**Title: A three-helix-face minibinder on an Arthrobacter tyrosine phosphatase domain, mutation by mutation**

The target is a tyrosine-specific protein phosphatase domain-containing protein from Arthrobacter, a member of a family that removes phosphate from tyrosine side chains. Structures and outcomes alike are computed by a structure prediction model; no assay has measured them.

Target sequence: MASIDLDHLHRNGKHRSVPWDGAVNARDLGGVSPDIKAGRLYRMGRHEWLTDAGWQQAYDDGIRTVVDLRNPDERGRRETDPVLNTAVLDRFQVVNCPTEDQSDQEFMQLVGPYLNSPEYYRENLRRWPEKIAAVVRAVAESEGAVVVHCAAGRDRTGMVTAVLLALAGVDHEDIADDYALAVHGINEHHLAQEKPHETPKSPEELHEWVMHTRAHLLELLDGLDAEAYLRDAGLSQGELDAVRAKLTF

Starting design, a 65-residue minibinder: SWAILIYLMDRYQNGGDDDDDEILERIREILKEDEEAREQVREHLPRLAFTYGKEIVDILRKALE

A model of the two together, with the target as the first chain:
Amino acid sequence: MASIDLDHLHRNGKHRSVPWDGAVNARDLGGVSPDIKAGRLYRMGRHEWLTDAGWQQAYDDGIRTVVDLRNPDERGRRETDPVLNTAVLDRFQVVNCPTEDQSDQEFMQLVGPYLNSPEYYRENLRRWPEKIAAVVRAVAESEGAVVVHCAAGRDRTGMVTAVLLALAGVDHEDIADDYALAVHGINEHHLAQEKPHETPKSPEELHEWVMHTRAHLLELLDGLDAEAYLRDAGLSQGELDAVRAKLTF
Amino acid sequence: SWAILIYLMDRYQNGGDDDDDEILERIREILKEDEEAREQVREHLPRLAFTYGKEIVDILRKALE
Repeated sequence: MASIDLDHLHRNGKHRSVPWDGAVNARDLGGVSPDIKAGRLYRMGRHEWLTDAGWQQAYDDGIRTVVDLRNPDERGRRETDPVLNTAVLDRFQVVNCPTEDQSDQEFMQLVGPYLNSPEYYRENLRRWPEKIAAVVRAVAESEGAVVVHCAAGRDRTGMVTAVLLALAGVDHEDIADDYALAVHGINEHHLAQEKPHETPKSPEELHEWVMHTRAHLLELLDGLDAEAYLRDAGLSQGELDAVRAKLTF
Repeated sequence: SWAILIYLMDRYQNGGDDDDDEILERIREILKEDEEAREQVREHLPRLAFTYGKEIVDILRKALE
């Protein structure tokens, strides 16, 4: 088991964090490795956390497309979310591309305990290549910069970003480090909540969890040919080239 | 059933909507009425206790008493 240099991971996360007011677990994927351009693809937690100021900051950073990976019944403002000016989202193309279907009882029975971990990714990718293709196509077709998100910005977002970064040729260890940043980022959010719906982890628990999830993500990536997977899922070479051109120098 | 239980716990975990209390009550009802769901909880409890927050975990533990 290789040690993770937490100071290095933290410094890389700082360089890629975004100042969007209200945003949780938000980062530019640019700089995840030397070949990935800044200002093109971002990740975060659910978009309802952003304030009017946060959306303006995202717009100023070039965001024009928001890819929401959640099931439709998860979407919408909650009582604790900021109240937005009614026209704020009109400046963005918000695309809902669920990565899975939680009404599928066989899926939920197989992977239910593992939904907060890369452990479910292989089954998700096997069952719904067309849903993953829809996400990647949305990125390929997007104008401007793109932010992808789920609820926490950790697991469904982590699956999609892992596929996109693997397609872009990013070293698997760098992809796993980016996932680890999302684990830390959502844990920081839970620590700040009065009544968090997920129990914040202690530093020791979080370290063990990061090592556990890292191992599973690396195992997935070692067995994944992202280009072949996406082509079999129905993406054209032109769409794959568009994604690579958006993400890489 | 187990699938419905997991679905509800995930919604509580990722949600924060107006019906949080209703979700928790539905979870309690399933655990009271469905022995198979309780057996699945018992099998996976250490993982579930690590995954979910205090409200869910307290309900799960109580259901196994």

In the modelled complex, the binder's helix 1 supplies much of the interface. Its Trp2 rests against target Gln109 and Pro113, Ala3 against Gln105, and Ile6 against Met108 and Gly112. Further along, Tyr7 hydrogen-bonds to target Asp73, Arg11 forms a salt bridge with the same residue, and Asp10 hydrogen-bonds to Gln102. Near the end of the helix, Gln13 meets target Glu198 and Asn14 meets Ala151. Helix 3 adds Arg47, which pairs with target Glu119 and lies against Tyr114 and Trp209, and Phe50, which covers Lys201, Glu205 and Trp209. In the loop after it, Gly53 shares a backbone-to-backbone hydrogen bond with target His197.

Step 1. The mutation is Ala3Gly, in helix 1. Predicted affinity is essentially unchanged, and the starting design remains the current lead. Ala3 makes a small contact with target Gln105; Gly3 has only light contact with Gln105, Met108 and Gln109. Meanwhile the side chain of binder Trp2 gains a hydrogen bond to the backbone of Gln109. Removing a single methyl group probably costs little here.

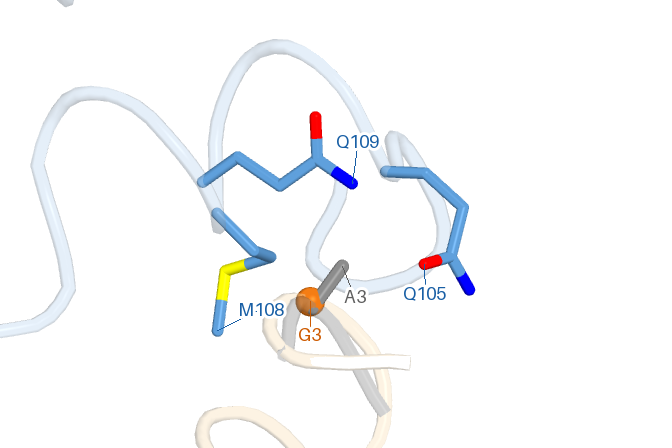
Close-up of Ala3Gly, with the old side chain in gray, the new one in orange and target residues Gln105, Met108 and Gln109 in blue. Each close-up shows one of several predicted models, with close polar atoms joined by dashes; some don't hold up in repeat predictions, and the text doesn't count them.

Step 2. At the same position, the mutation is Ala3Leu. Predicted affinity falls, so the current lead stays as it was. Leu3 does reach more of the target, touching Gln105, Met108 and Gln109 where Ala3 meets only Gln105. Yet binder Trp2 loses its contact with Gln109, and Tyr7 loses its contact with Gln102. The larger side chain likely takes up room that its neighbors were using.

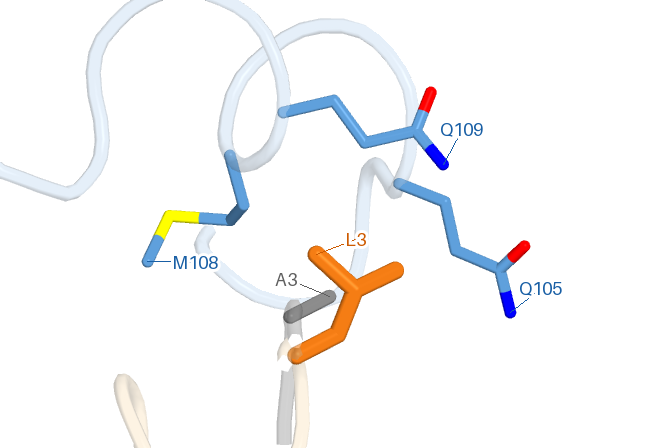
Close-up of Ala3Leu beside target residues Gln105, Met108 and Gln109.

Step 3. One turn further along helix 1, the mutation is Ile6Met. The variant is more likely to bind, by the model, and becomes the current lead, carrying Met6 forward. Ile6 sits against target Met108 and Gly112, whereas Met6 lies against Gly112 and Pro113. A longer, more flexible nonpolar side chain may suit this surface better. Elsewhere, binder Glu55 gains a salt bridge with target Lys195, while Gln13 loses its packing against Glu198.

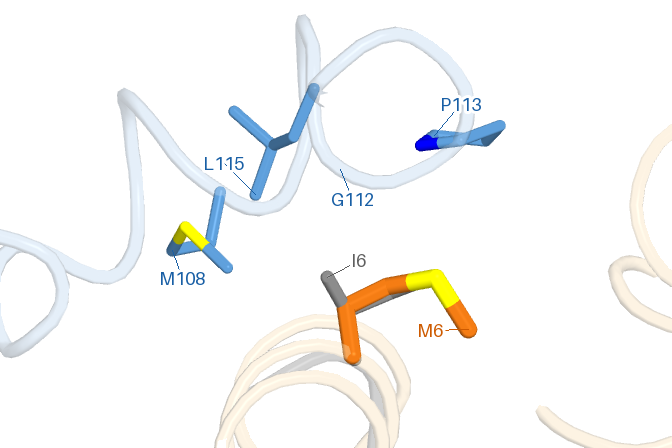
Close-up of Ile6Met with target residues Met108, Gly112, Pro113 and Leu115.

Step 4. The mutation is Phe50Asp, in helix 3. Predicted affinity holds level with the current lead, which is kept. Phe50 covers target Lys201 and Trp209 and has a backbone hydrogen bond to Lys201. Asp50 gives up the aromatic contact but keeps that backbone bond and adds another to Asn116. Several contacts shift elsewhere: binder Tyr12 and Tyr52 lose backbone hydrogen bonds to His197 and Thr199, while Asp20 gains one to His197. These gains and losses may roughly cancel.

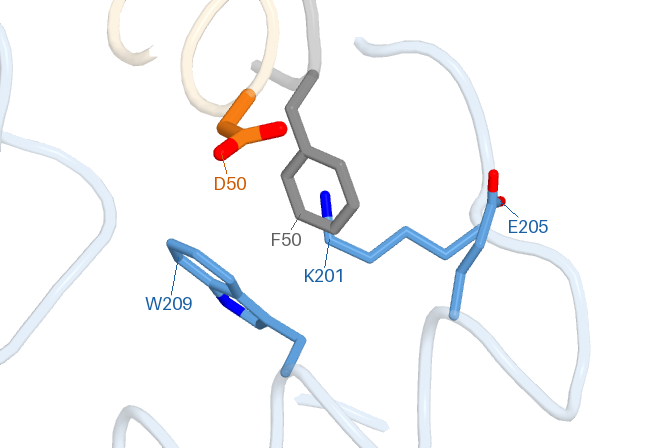
Close-up of Phe50Asp with target residues Lys201, Glu205 and Trp209.

Step 5. In the loop after helix 3, the mutation is Gly53Tyr. Predicted affinity drops by a large margin, and the current lead stands. Gly53 has no side chain and meets target His197 backbone to backbone. With Tyr53 the model no longer settles on a reliable placement, so there are no new contacts to read. A bulky ring probably does not fit where the two backbones come this close.

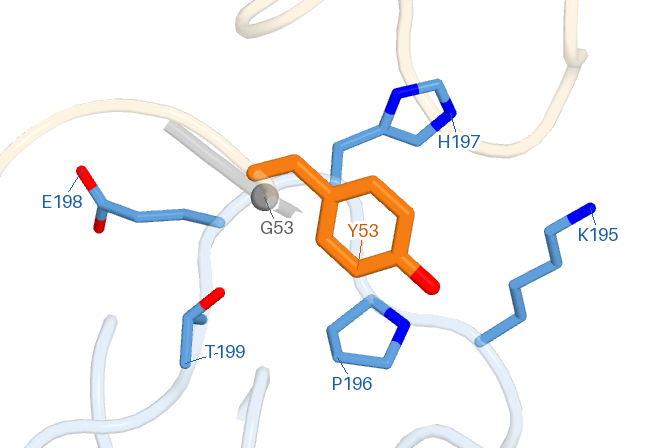
Close-up of Gly53Tyr with target residues Lys195, Pro196, His197, Glu198 and Thr199.

Step 6. The mutation is Asn14Glu, near the end of helix 1. The variant is far less likely to bind, by the model, and is not carried forward. The contacts at this residue do not explain so large a fall: Glu14 keeps both the backbone hydrogen bond to target Arg78 and the packing against Ala151. Nearby, binder Gln13 trades its hydrogen bond to Glu198 for simple packing, and the Glu55 salt bridge with Lys195 disappears. The added negative charge may be unwelcome beside an acidic stretch of the target, but that is only a guess.

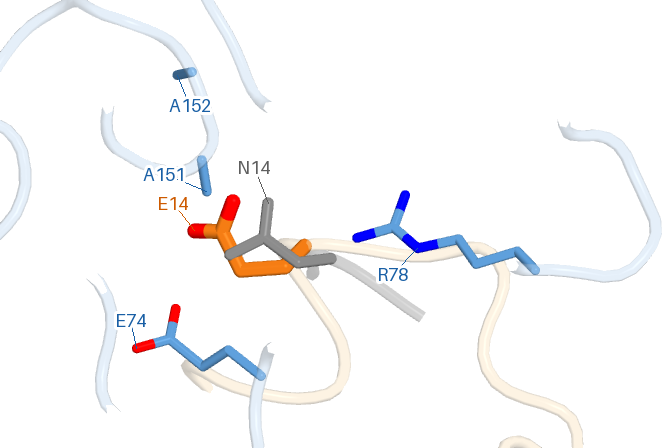
Close-up of Asn14Glu with target residues Glu74, Arg78, Ala151 and Ala152.

Step 7. Three mutations come together: Asp10Glu/Tyr12Phe/Lys54Tyr. Predicted affinity barely moves, and the current lead is retained. Asp10 hydrogen-bonds to target Gln102 and lies against Leu115; Glu10 still touches both but without the hydrogen bond. Phe12 keeps Tyr12's packing against His197 and its backbone hydrogen bond there, which suggests that the tyrosine hydroxyl matters little. At position 54, Lys and Tyr alike make only slight contact with Thr199.

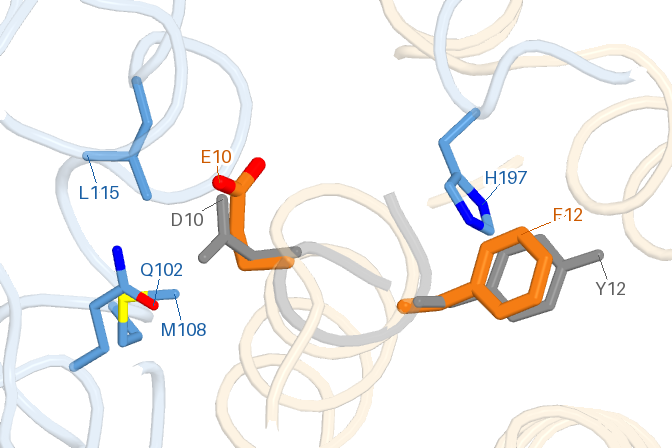
Close-up of Asp10Glu and Tyr12Phe with target residues Gln102, Met108, Leu115 and His197.

Step 8. The mutation is Thr51Val, in helix 3. Predicted affinity rises, and the variant becomes the current lead, now carrying Met6 and Val51. Thr51 packs against target Asn116 and hydrogen-bonds to it. Val51 gives up that bond, keeps the packing and adds contact with Trp209. A nonpolar side chain is probably the better partner for the tryptophan. Other changes are mixed: binder Phe50 gains contact with Glu205, while the Glu55 salt bridge with Lys195 is lost.

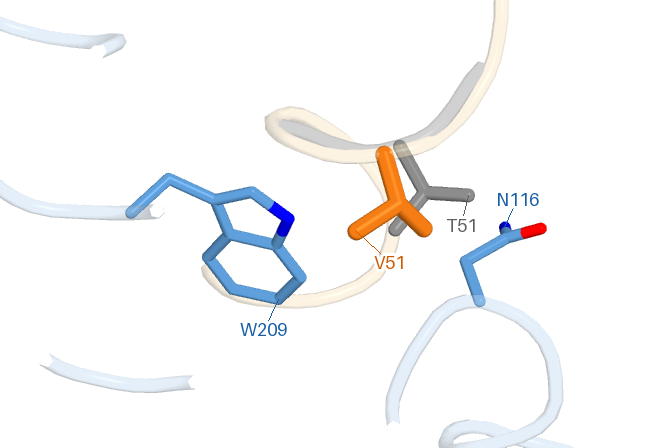
Close-up of Thr51Val with target residues Asn116 and Trp209.

Step 9. The mutations are Trp2Phe/Glu35Pro/Tyr52Phe. Predicted affinity increases, and all three join Met6 and Val51 in the current lead. Phe2 keeps Trp2's contacts with target Gln109 and Pro113, so an aromatic ring still serves there. Residue 35, in helix 3, has no steady contact with the target before or after. In the loop, Tyr52 lightly touches Gly112, His197 and Thr199, and Phe52 only Thr199. The contacts do not account for the gain, and it cannot be assigned to any one of the three.

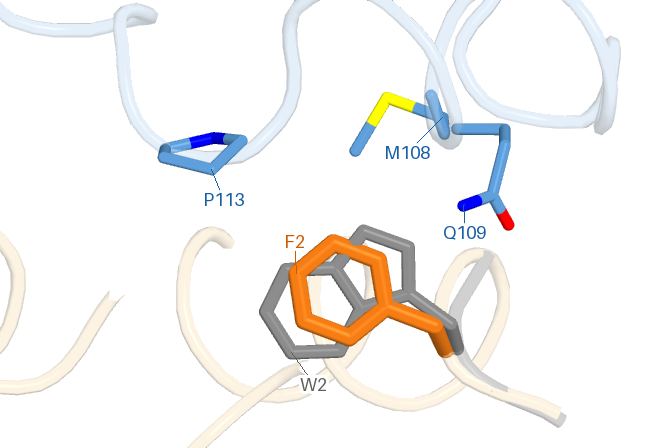
Close-up of Trp2Phe with target residues Met108, Gln109 and Pro113.

Step 10. The mutation is Ile4Leu, in helix 1. By the model, the variant is about as likely to bind as the current lead, which does not change. Ile4 only grazes target Gln105, and Leu4 has no steady contact at all. With so little interface at stake, a swap between two similar nonpolar side chains would be expected to matter little.

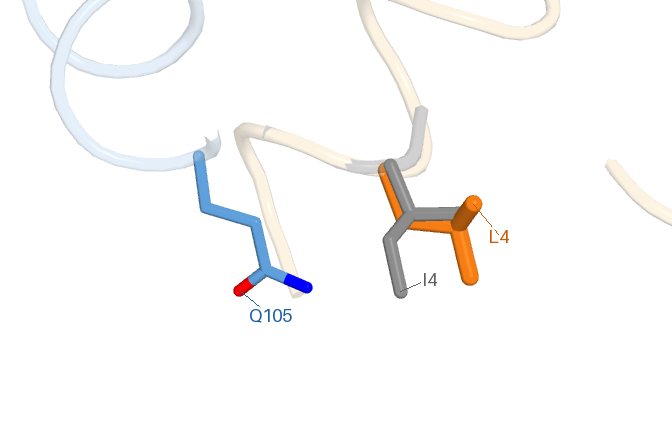
Close-up of Ile4Leu with target residue Gln105.

Step 11. The mutations are Met6Val/Arg47Met/Lys54Thr. Predicted affinity falls steeply, and the current lead is kept. In the lead, Met6 lies against target Gly112 and Pro113, Arg47 pairs with Glu119 and covers Tyr114 and Trp209, and Lys54 has a backbone hydrogen bond to Thr199. The variant has no dependable modelled placement, so its own contacts cannot be compared. Met47 cannot carry the charge that pairs with Glu119, which may contribute, but the three mutations are not separated.

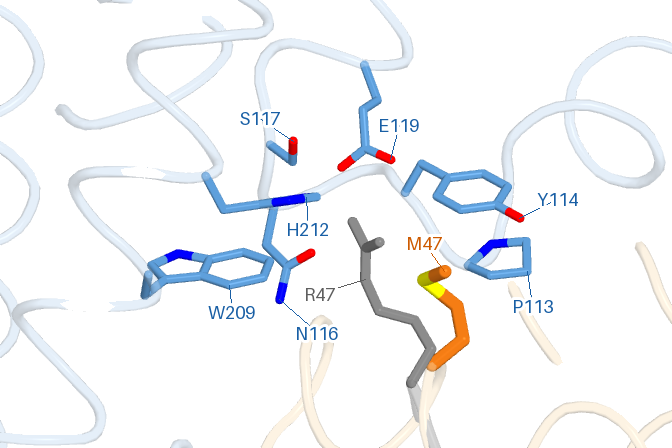
Close-up of Arg47Met, laid onto the earlier design's pose, with target residues Pro113, Tyr114, Asn116, Ser117, Glu119, Trp209 and His212.

Step 12. The mutations are Asp17Glu/Arg47Tyr/Gly53Ala. The variant is less likely to bind, by the model, and the current lead remains. Tyr47 still touches target Tyr114 and Trp209 and hydrogen-bonds to Glu119, but, being neutral, it cannot replace the salt bridge. Ala53 packs against His197, while the backbone-to-backbone hydrogen bond made by Gly53 is gone. Glu17 loses Asp17's contact with Arg78. Any of these losses could contribute.

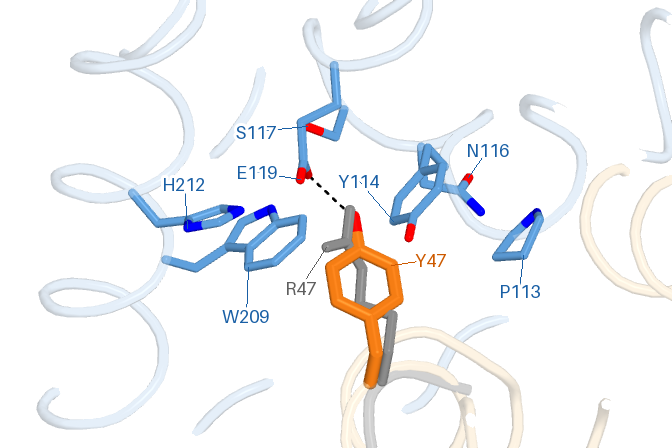
Close-up of Arg47Tyr with target residues Pro113, Tyr114, Asn116, Ser117, Glu119, Trp209 and His212.

Step 13. Helix 1 takes three mutations, Phe2Val/Ile4Thr/Gln13Ile. Predicted affinity decreases sharply, so none is carried forward. In the lead, Phe2 rests on target Gln109 and Pro113, Ile4 grazes Gln105, and Gln13 packs against Glu198. The model gives no trustworthy placement for the variant, leaving its contacts unknown. Val2 lacks an aromatic ring and Ile13 puts a nonpolar side chain near a charged one; either could hurt, and the step does not tell them apart.

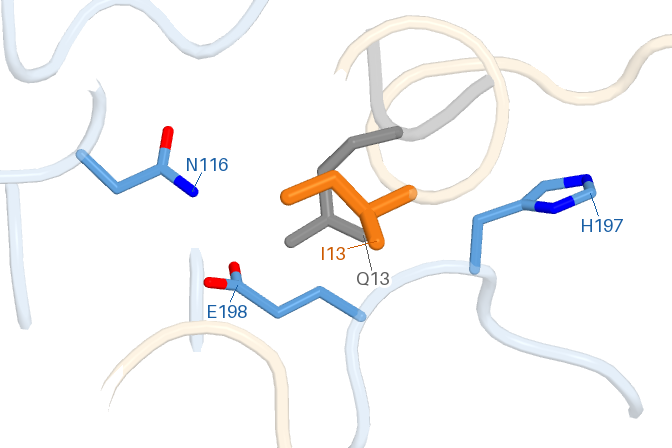
Close-up of Gln13Ile with target residues Asn116, His197 and Glu198.

Step 14. The mutation is Ile4Glu. Predicted affinity stays about where it was, as does the current lead. Ile4's slight touch on target Gln105 disappears, and Glu4 makes no steady contact in its place. Even a charged side chain appears to be tolerated here, probably because the position contributes so little to the interface.

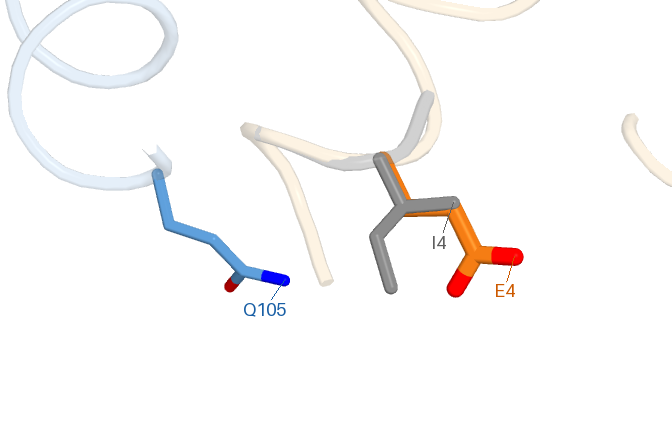
Close-up of Ile4Glu with target residue Gln105.

Step 15. Phe50Asp returns, this time on the lead that carries Val51 and the mutations from step 9. Predicted affinity again shows no real change, and the lead keeps Phe50. The aromatic contacts with target Lys201, Glu205 and Trp209 give way to a salt bridge and a backbone hydrogen bond, both with Lys201. The attraction between opposite charges may make up for the lost packing.

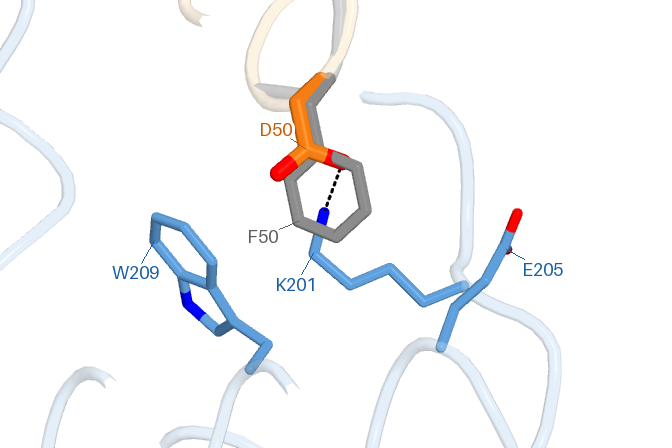
Close-up of Phe50Asp with target residues Lys201, Glu205 and Trp209.

Step 16. The mutations are Gln13Asn/Asn14Glu/Asp20Lys. The variant is much less likely to bind, by the model, and the current lead holds. Asn13 turns from target Glu198 to His197, and binder Tyr12 loses its own packing there. Glu14 now sits near Glu74, where like charges should repel. Lys20 only brushes His197, to which Asp20 hydrogen-bonds. Asn14Glu also came with a large fall on its own in step 6, but the shares of the other two remain unknown.

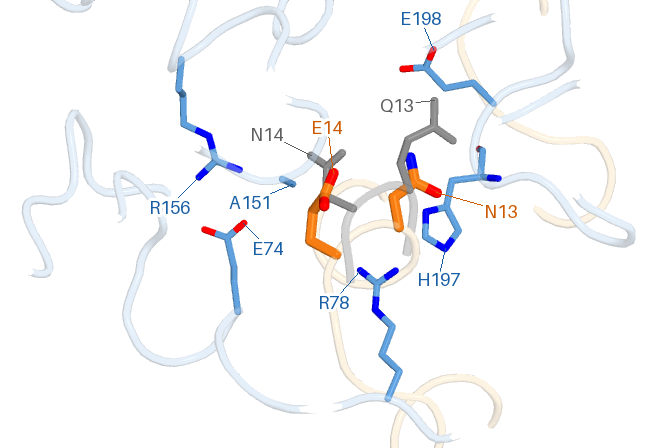
Close-up of Asn14Glu and Gln13Asn with target residues Glu74, Arg78, Ala151, Arg156, His197 and Glu198.

Step 17. The mutations are Asp17Thr/Asp18His/Phe50Arg. Predicted affinity is nearly the same, and the current lead is not replaced. Thr17 packs against target Gly76 instead of Arg78, and His18 lightly touches Asp73, whereas Asp18 sits near the like-charged Glu79. Arg50 keeps contact with Trp209 and gains a backbone hydrogen bond to Lys201, but no longer covers Glu205. Binder Arg47 also gains a side-chain hydrogen bond to the backbone of Pro113. The new contacts may simply offset the old ones.

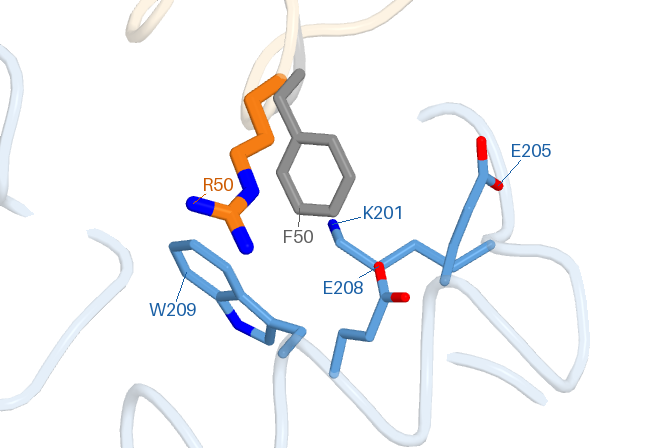
Close-up of Phe50Arg with target residues Lys201, Glu205, Glu208 and Trp209.

The best design overall is therefore the lead from step 9, which carries Trp2Phe, Ile6Met, Glu35Pro, Thr51Val and Tyr52Phe. Its predicted affinity is far above that of the starting design, and the model is confident of its interface.

Final design: SFAILMYLMDRYQNGGDDDDDEILERIREILKEDPEAREQVREHLPRLAFVFGKEIVDILRKALE

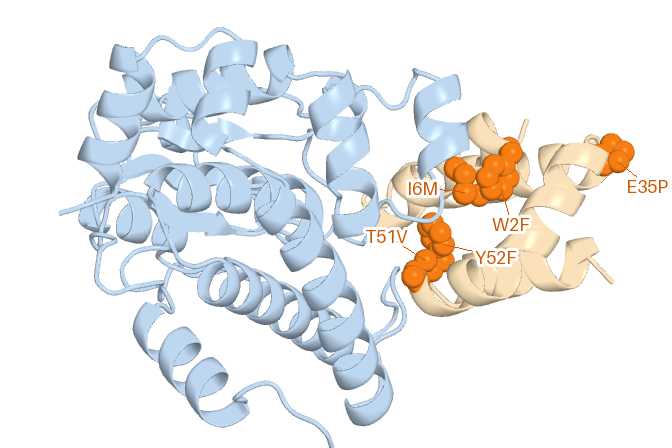
The whole final complex, with the target in pale blue, the binder in pale orange and the side chains that differ from the start shown as orange spheres.

Taken together, the predictions favor a binder whose helix 1 lays a nonpolar edge along target Gln105, Gln109, Gly112 and Pro113. Position 3 wants to stay small: glycine is tolerated, but leucine is not favored. Position 6 favors methionine over isoleucine. An aromatic side chain at position 2 keeps the contact with Gln109 and Pro113, though its own effect was never isolated. Position 4 accepts leucine or glutamate, so it offers freedom rather than affinity.

On helix 3, the predictions favor a nonpolar valine at position 51, against Asn116 and Trp209. Arginine at position 47 looks worth keeping for its salt bridge with Glu119 and its contact with Tyr114 and Trp209; both replacements came with predicted losses, but always alongside other mutations. Position 50 is forgiving, since aspartate matches phenylalanine twice and arginine does no visible harm in combination.

Two places call for the most caution. Position 53 favors glycine, which lets the backbones of binder and target meet at His197; tyrosine brings a large predicted loss, and alanine appears only in a combination that also falls. Position 14 favors asparagine, and glutamate there is best avoided, even though the contacts only partly suggest why. The neighboring Gln13 and Asp20 are sensible to keep, but the evidence for them comes only from combined mutations.